# Maturing a nanobody against an exposed strand and an acidic loop

The target is a flavin reductase-like domain-containing protein from Flavobacteriaceae. The binder is a nanobody, a single antibody domain that reaches its target through three loops, CDR1, CDR2 and CDR3. All structures and all outcomes here are computed by a prediction model; no assay has measured any of them. Residues are numbered sequentially along each chain as shown.

Target sequence: MCITQEQFKEGMQQLAAAVTIIATAHNGQRSGLTATAVCSVSDSPPTLLVCVNKNAFAHDQILAAKRFSVNVLSKRQVEVSNAFAGRYEDPSEKFKTGDWQDNAQGIPVLQGALVQWSCALTQVVEQGSHSVFFGQVEAVAMADDAPLLYGQKSYKTLSAL

Starting nanobody sequence: QVQLQESGGGLVQAGGSLRLSCAASERIFNNNPMGWFRQGPGKEREFAAAIRGRTGSTYYADSVKGRFTISRDNDKNTVYLQMNSLKPDDTAVYYCAAITQILVDARGITPSVDYWGQGTQVTVSS

Co-folded model of the target and the binder:
């Protein structure tokens, strides 16, 4: 006995989450996607996870590269969120939106992002339509801005209570 | 015109204390992590301390950790560097900086600087 997909999605809409871009590069080709399924795993060693649809072009590129970045968007980066949520024939076309530079390992990171995590892939677990990618964090860059959130079918940001 | 204005430098005896101030425009102060760098005689400019505006999180170079404290006063748009237990090696021009991002990796802490102040001299006598 399970809830329907529609009931599940309705419940998930109430879970406001930071909007991120997961990005990688392999053989000179950049790829990435907009994602909210990002979670802290451990601080010893520093580890996060991301959940990526197996059908996303970036999924197999992350496996091949063994590295990826997680770019937490600021409230000023809605256009980047929208660009990376789309599908394109050329995956690198998304990178015309936003100011992308390579980190020390050749993985694109987003300038102006609230946080950039640079990760080495350590484990992959498949679950249904998605893979869970565990990334050990090798570098973090932080800016001073408000986050972009998504919840209840629209973009949000933080305000003080 | 956008400006960072340092003050509080001067001559101090080894073991003494000094507090630097950096007044910033409201725009810079509200949109940037703020920090202090220093350049000693014959040395490259090096990171000393930084503070994020939204969280108040602080970052220190190993050479000053435990002796220097960075803080901010949001009402005055001012960042302070409290320098205690000063050594002759702390002699330098101290620069206030508006930071775009603070990178932390295996090499340490590497802030990216958007705007520099003009600097204030600190001289620590033996």
């Amino acid at each position: 006995m399970c809830i329907t997909q529609e009931q599940f999605k309705e419940g998930m809409q109430q879970l406001a989450a930071a909007v991120t871009i997961i990005a990688t590069a392999h053989n000179g080709q950049r790829s990435g996607l907009t994602a909210t399924a990002v979670c802290s795993v451990s601080d010893s060693p520093p580890t996060l996870l991301v959940c990526v649809n197996k059908n996303a072009f970036a999924h197999d590129q992350i496996l091949a590269a063994k590295r990826f970045s997680v770019n937490v968007l600021s409230k000023r980066q809605v256009e980047v969120s929208n660009a990376f949520a789309g599908r394109y024939e050329d995956p690198s076309e998304k990178f015309k939106t936003g100011d992308w530079q390579d980190n020390a390992q050749g993985i694109p990171v987003l300038q102006g992002a609230l946080v950039q995590w640079s990760c080495a892939l350590t484990q992959v677990v498949e679950q249904g339509s998605h893979s869970v990618f565990f990334g050990q964090v090798e570098a973090v860059a932080m800016a001073d801005d408000a986050p972009l959130l998504y919840g209840q079918k629209s973009y949000k940001t933080l305000s003080a209570l | 015109q956008v400006q960072l204005q340092e003050s509080g430098g001067g001559l101090v005896q080894a073991g003494g204390s000094l507090r630097l101030s950096c007044a910033a425009s409201e725009r810079i102060f509200n949109n940037n992590p703020m920090g202090w760098f220093r350049q000693g005689p014959g040395k490259e400019r090096e990171f000393a301390a930084a503070i994020r505006g939204r969280t108040g999180s602080t970052y220190y170079a190993d050479s000053v950790k435990g002796r220097f404290t960075i803080s901010r006063d949001n009402d005055k748009n001012t960042v302070y560097l409290q320098m205690n237990s000063l050594k002759p090696d702390d002699t330098a021009v101290y620069y206030c900086a508006a930071i775009t991002q603070i990178l932390v990796d295996a090499r340490g802490i590497t802030p990216s600087v958007d705007y520099w102040g003009q600097g204030t001299q600190v001289t620590v006598s033996s």

The site poses two chemical problems side by side. One is a target strand running from Glu138 to Met142, mostly small or nonpolar side chains, whose backbone can pair with another strand. The other is the loop that follows, where Asp144 and Asp145 carry negative charge.

The starting nanobody meets the strand with CDR3: the backbones of its Ile102 and Val104 hydrogen-bond to those of target Met142 and Val140. CDR2 meets the loop, with binder Arg54 forming a salt bridge to target Asp145. CDR1 adds Pro33, which lies against target Asp144. Each mutant below is compared with the running best, which at first is this starting design.

## Leu103 to Phe with Val104 to Ile

If Leu103 to Phe and Val104 to Ile are made together in CDR3, the mutant is predicted to come out ahead of the running best. Leu103 touches target Ala141; Phe103 reaches both Ala139 and Ala141. Ile104 keeps Val104's backbone pairing and its contact with Val140. The broader aromatic surface may help, but the two replacements are not separated. Both are carried forward.

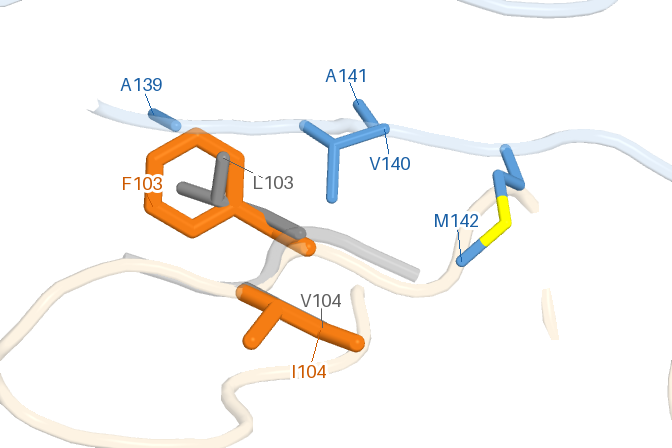
Leu103 to Phe and Val104 to Ile, with the old side chains gray, the new ones orange, and target residues Ala139, Val140, Ala141 and Met142 blue. Throughout, dashed lines are the polar contacts of just the one model drawn; the text follows the consensus of the predictions, so the two can differ.

## Pro33 to Ile

Following Pro33 to Ile in CDR1, the target is predicted to be bound about as well as by the running best. Pro33 rests on target Asp144, and Ile33 extends that contact to Ala143. Meanwhile, binder Gln101 loses its contact with Ala141. The extra nonpolar contact brings no clear gain, and Pro33 stays.

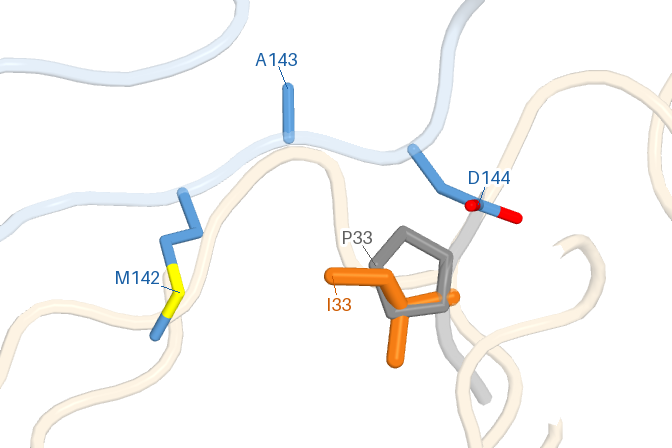
Pro33 to Ile beside target residues Met142, Ala143 and Asp144.

## Asn31 to Ala

Here Asn31 to Ala, also in CDR1, is predicted to keep binding about steady. Asn31 only grazes target Arg76 and Asp144, and Ala31 retains just a light touch on Asp144. A side chain this marginal probably has little to lose. The running best is unchanged.

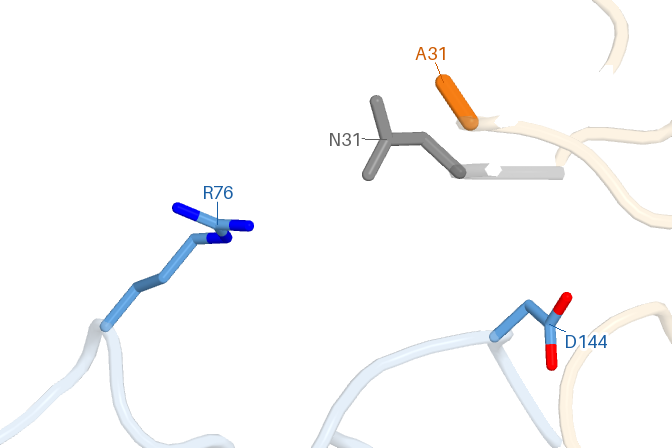
Asn31 to Ala near target residues Arg76 and Asp144.

## Phe103 to Met

Against the target, the Phe103 to Met mutant is predicted to perform worse than the running best. Phe103 spans target Ala139 and Ala141, while Met103 keeps only Ala141. A new hydrogen bond between binder Gln101 and target Gln116 does not make up the difference. Met is nonpolar too, so the loss plausibly reflects the missing aromatic surface. Phe103 stays.

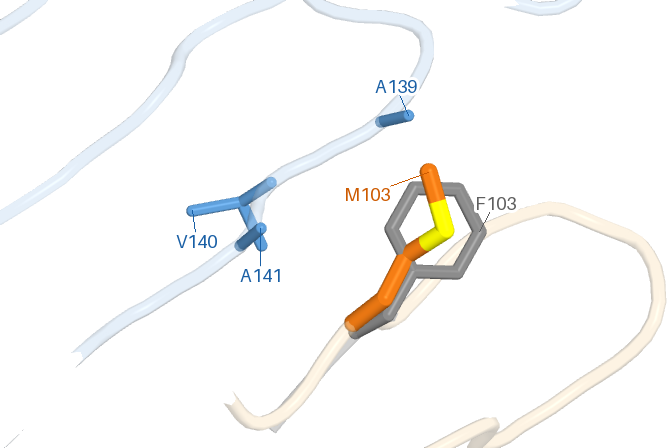
Phe103 to Met against target residues Ala139, Val140 and Ala141.

## Arg52 to Tyr with Phe103 to Lys

From what the model says, Arg52 to Tyr in CDR2 together with Phe103 to Lys in CDR3 likely diminishes binding, and by a large margin. Before the change, Arg52's side chain hydrogen-bonds to the backbone of target Ala143, and Phe103 covers Ala139 and Ala141. Afterward, the model cannot place either new residue reliably. A charged Lys is a poor match for two alanines, but this mutant cannot show which replacement does the harm. Neither is kept.

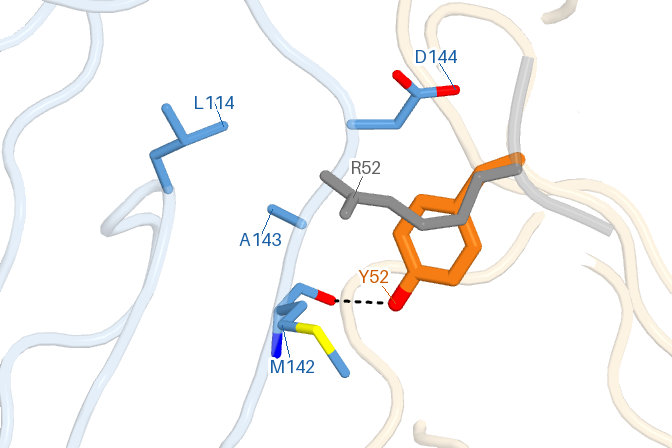
Arg52 to Tyr, with target residues Leu114, Met142, Ala143 and Asp144.

## Thr100 to Leu

Change: Thr100 to Leu, at the start of the CDR3 contact region. Effect on the binder's predicted hold on the target: neither clearly tighter nor looser. Both Thr100 and Leu100 make only slight contact with target Met142 and Ala143, so the larger nonpolar side chain seems to find little new surface. Thr100 stays.

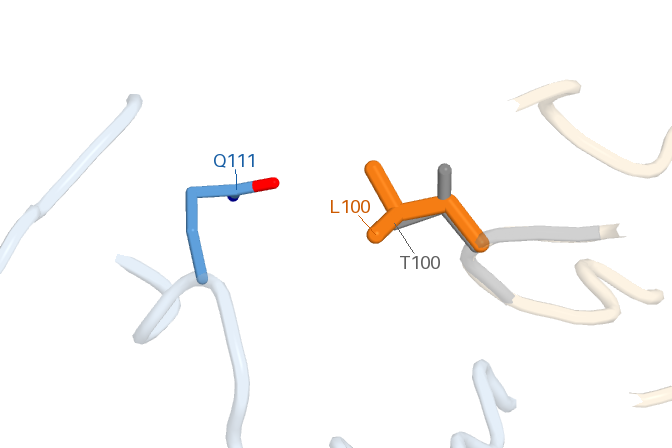
Thr100 to Leu, with target residue Gln111.

## Arg52 to Phe

If Arg52 to Phe is made alone in CDR2, the mutant is predicted to come out ahead of the running best. Arg52's side-chain hydrogen bond to the backbone of target Ala143 disappears, and Phe52 instead lies across Met142, Ala143 and Asp144. Nearby, binder Arg54 now forms a salt bridge with Asp144. A nonpolar aromatic plausibly suits Met142 and Ala143 better than a charged side chain does. Phe52 joins the running best.

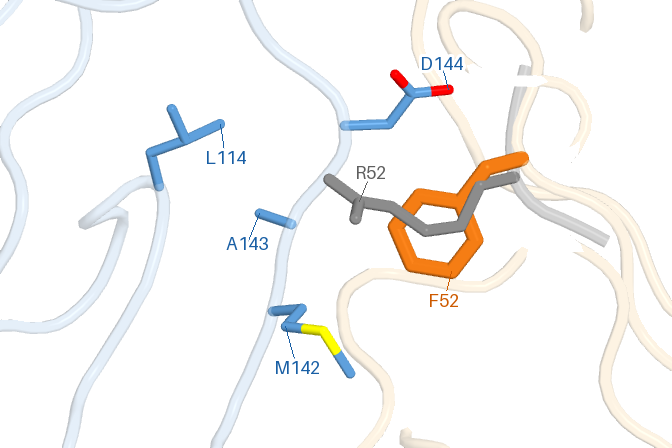
Arg52 to Phe over target residues Leu114, Met142, Ala143 and Asp144.

## Phe52 to Trp

Following Phe52 to Trp, the target is predicted to be bound worse than by the running best. Trp52 touches the same three target residues, Met142, Ala143 and Asp144, and even adds a side-chain hydrogen bond to the backbone of Ala143. The listed contacts therefore do not explain the loss; Trp's greater bulk may be a poorer fit. Phe52 stays.

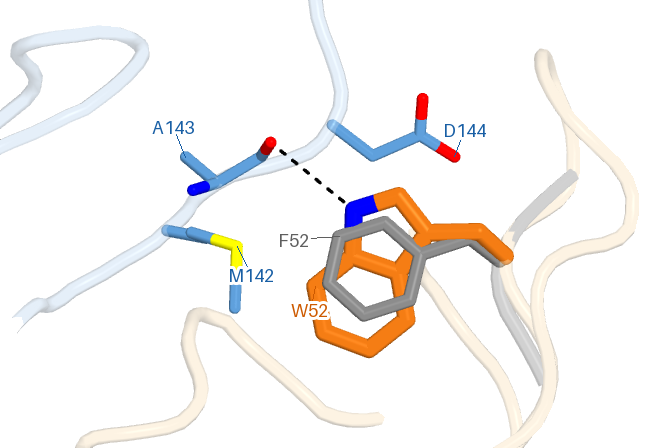
Phe52 to Trp at target residues Met142, Ala143 and Asp144.

## Phe52 to Gly

Here Phe52 to Gly is predicted to lower binding. With no side chain, Gly52 gives up Met142 and Ala143 and merely grazes Asp144. Binder Arg54 also loses its side-chain hydrogen bond to the backbone of Asp144. Small new contacts from Gln101 and Phe103 to Ala141 do not compensate, which suggests that the aromatic surface matters here. Phe52 stays.

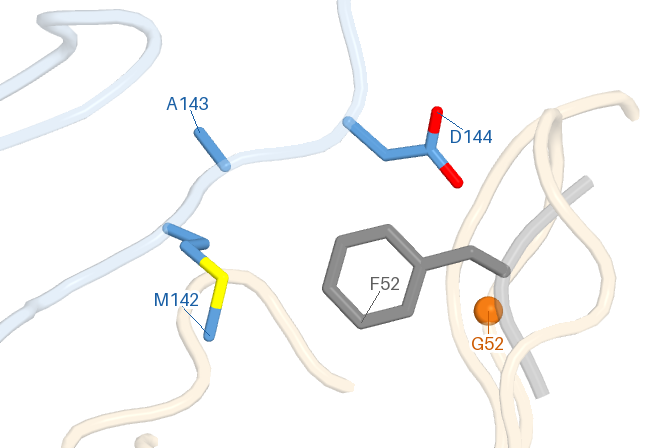
Phe52 to Gly at target residues Met142, Ala143 and Asp144.

## Phe52 to Asn with Tyr59 to Asn

Against the target, the mutant combining Phe52 to Asn and Tyr59 to Asn, both in CDR2, is predicted to perform far worse than the running best. Phe52 covers Met142, Ala143 and Asp144, and Tyr59 also touches Met142. Neither Asn can be positioned with confidence. Two small polar side chains replace two aromatics beside a nonpolar Met, a likely mismatch, though their separate effects remain unknown. Neither is kept.

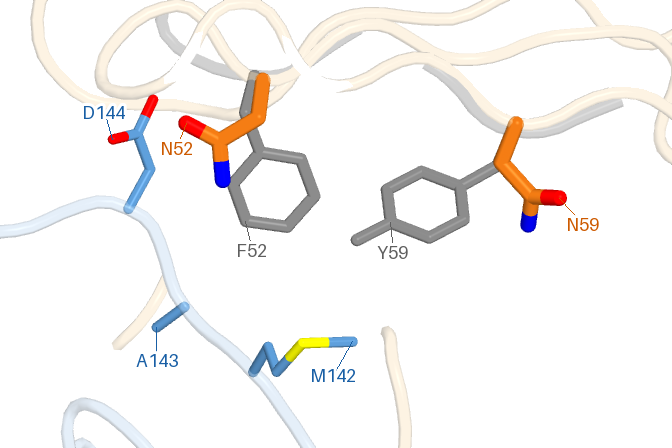
Phe52 to Asn and Tyr59 to Asn, laid onto the earlier design's pose, with target residues Met142, Ala143 and Asp144.

## Pro33 to Tyr

From what the model says, Pro33 to Tyr in CDR1 likely diminishes binding, and strongly. Tyr33 gains contacts with target Met142 and Ala143, keeps Asp144, and adds a side-chain hydrogen bond to the backbone of Met142. Yet Phe52 loses Ala143, and Arg54 loses both its backbone and side-chain hydrogen bonds to Asp144. The large ring may be crowding CDR2. Pro33 stays.

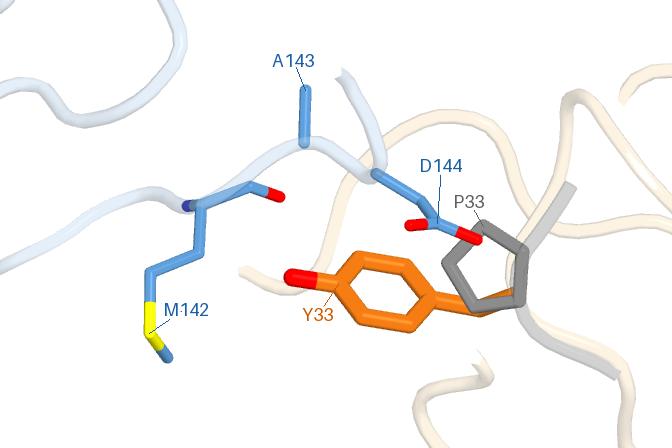
Pro33 to Tyr beside target residues Met142, Ala143 and Asp144.

## Gln101 to Arg

Change: Gln101 to Arg in CDR3. Effect on the binder's predicted hold on the target: looser. Gln101 lightly touches target Gln116, Ala141 and Met142, whereas Arg101 settles against Ala141 alone. Arg54 also loses its side-chain hydrogen bond to the backbone of Asp144. A long charged side chain gains little from an alanine. Gln101 stays.

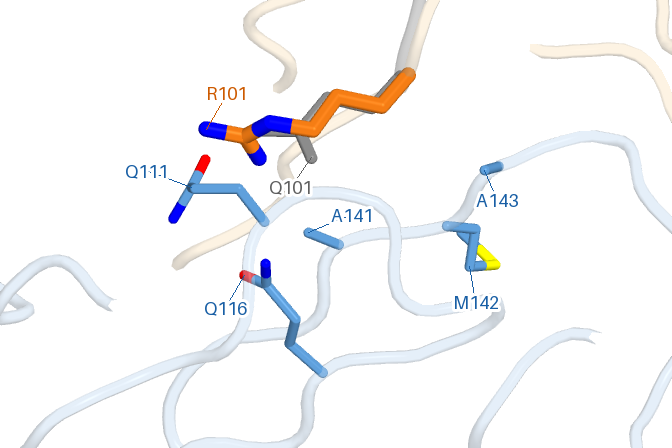
Gln101 to Arg near target residues Gln111, Gln116, Ala141, Met142 and Ala143.

## Gln101 to Met

If Gln101 to Met is made instead, the mutant is predicted to come out behind the running best. Met101 makes fuller contact than Gln101, touching target Gln116, Ala141, Met142 and Ala143. The contacts do not explain this loss, and they warn against equating more contact with better binding. Gln101 stays.

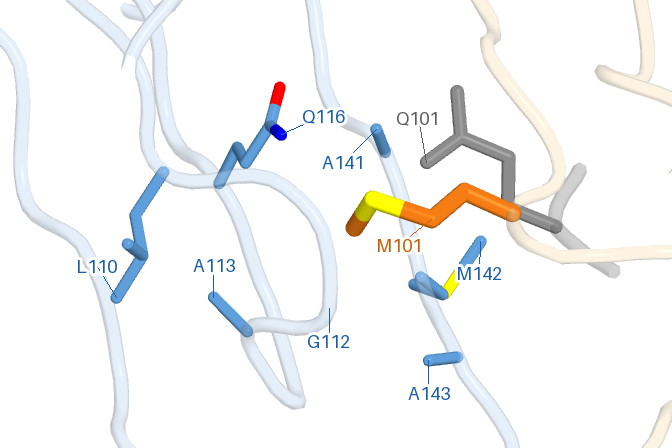
Gln101 to Met near target residues Leu110, Gly112, Ala113, Gln116, Ala141, Met142 and Ala143.

## Ile102 to Trp

Following Ile102 to Trp in CDR3, the target is predicted to be bound far worse than by the running best. Ile102 contributes a backbone-to-backbone hydrogen bond with target Met142. Trp102 has no reliable modelled position, so that pairing can no longer be counted on. Trp's much larger side chain may not fit here. Ile102 stays.

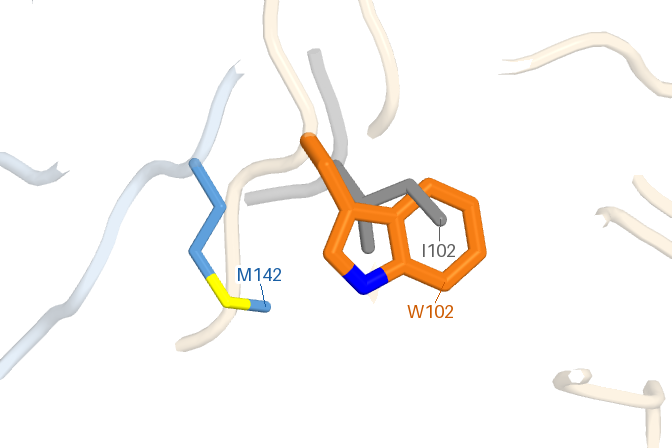
Ile102 to Trp near target residue Met142.

## Arg54 to Glu

Here Arg54 to Glu in CDR2 is predicted to lower binding greatly. Arg54 forms salt bridges with target Asp144 and Asp145. Glu54 keeps the backbone hydrogen bond to Asp144 but loses both salt bridges and the contact with Asp145. Placing negative charge beside two acids is likely repulsive, even though target Arg76 is close by. Arg54 stays.

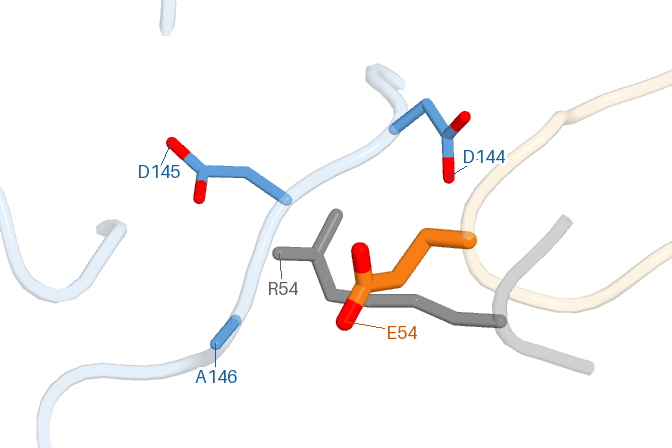
Arg54 to Glu facing target residues Asp144, Asp145 and Ala146.

## Asp105 to His

Against the target, the Asp105 to His mutant is predicted to perform far worse than the running best. Asp105, in CDR3, rests on target Ala139; His105 has only faint contact with Ala139 and Glu138. Phe103 gains contacts with Val140 and Ala141, but they do not rescue the mutant. The weakened contact fits the direction of the change, but hardly explains its size. Asp105 stays.

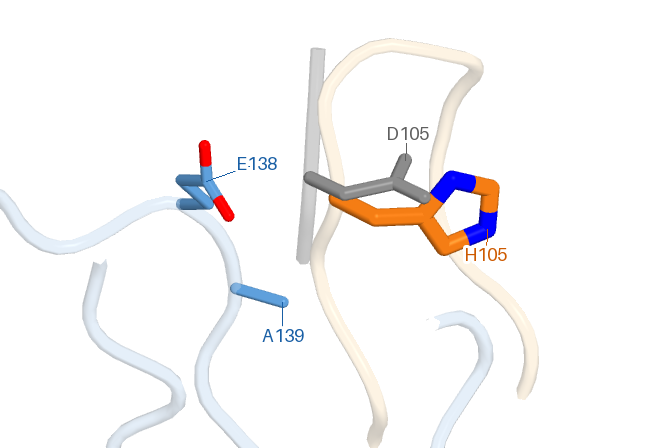
Asp105 to His near target residues Glu138 and Ala139.

## Pro33 to Leu

From what the model says, Pro33 to Leu in CDR1 likely enhances binding relative to the running best. Pro33 touches target Asp144, and Leu33 adds Ala143, at the cost of Ile104's contact with Met142. The added nonpolar contact may help. Ile33 reaches the same two residues without a clear gain, but it was tried while Arg52 was still present, so the comparison is not a clean one. Leu33 is carried forward.

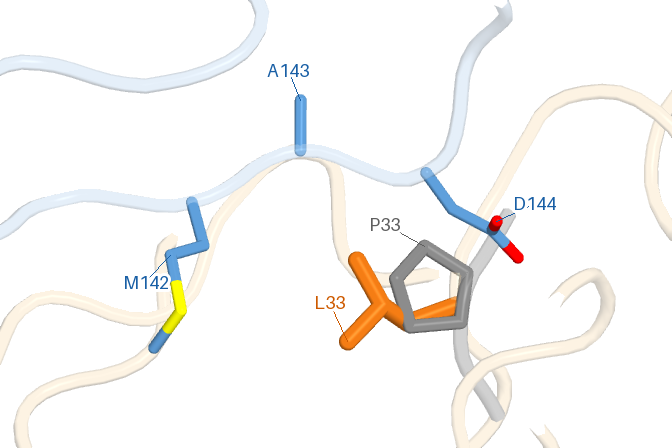
Pro33 to Leu beside target residues Met142, Ala143 and Asp144.

## The best design

The last running best is the best design overall. It combines Leu33, Phe52, Phe103 and Ile104, and is predicted to bind far better than the starting nanobody. Its interface is modelled with only moderate confidence.

Best nanobody sequence: QVQLQESGGGLVQAGGSLRLSCAASERIFNNNLMGWFRQGPGKEREFAAAIFGRTGSTYYADSVKGRFTISRDNDKNTVYLQMNSLKPDDTAVYYCAAITQIFIDARGITPSVDYWGQGTQVTVSS

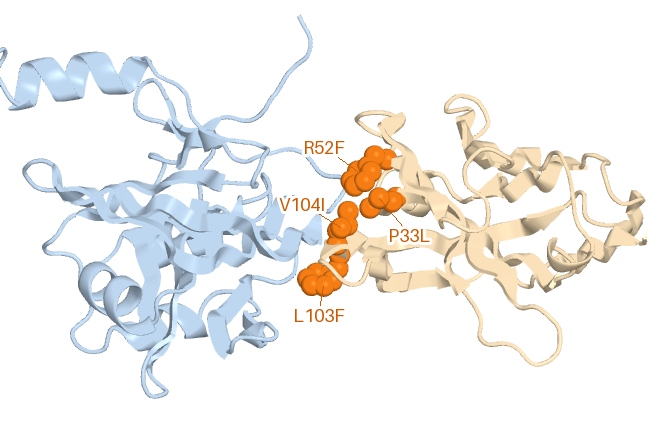
The whole complex, with the target pale blue, the binder pale orange, and the side chains that differ from the start shown as orange spheres.

## What this target wants from a binder

The predictions favor a CDR3 that pairs with the target strand through its backbone. Ile102 and Ile104 sit at that pairing. Trp at 102 is strongly disfavored, while Ile104 was tried only alongside Phe103, so its own value is unknown. At 103, over Ala139 and Ala141, Phe is favored over Met. Lys fares badly there, though only in company with another replacement.

At 52, facing Met142 and Ala143, the predictions favor Phe over Arg, Trp and Gly: an aromatic, but not the largest one. Tyr and Asn at 52 were tried only in pairs, so their own effects are unsettled, as is that of Asn59.

Position 54 needs positive charge to answer Asp144 and Asp145, and an acid there should be avoided. At 33, beside Ala143 and Asp144, Leu is favored and Tyr is not. Gln101 and Asp105 are best left alone on this evidence, although contacts do not fully explain why. Positions 31 and 100, at the margin, offer little with the replacements tried. Overall, the predictions favor side chains matched in size and charge to their neighbors, rather than those that simply touch the most.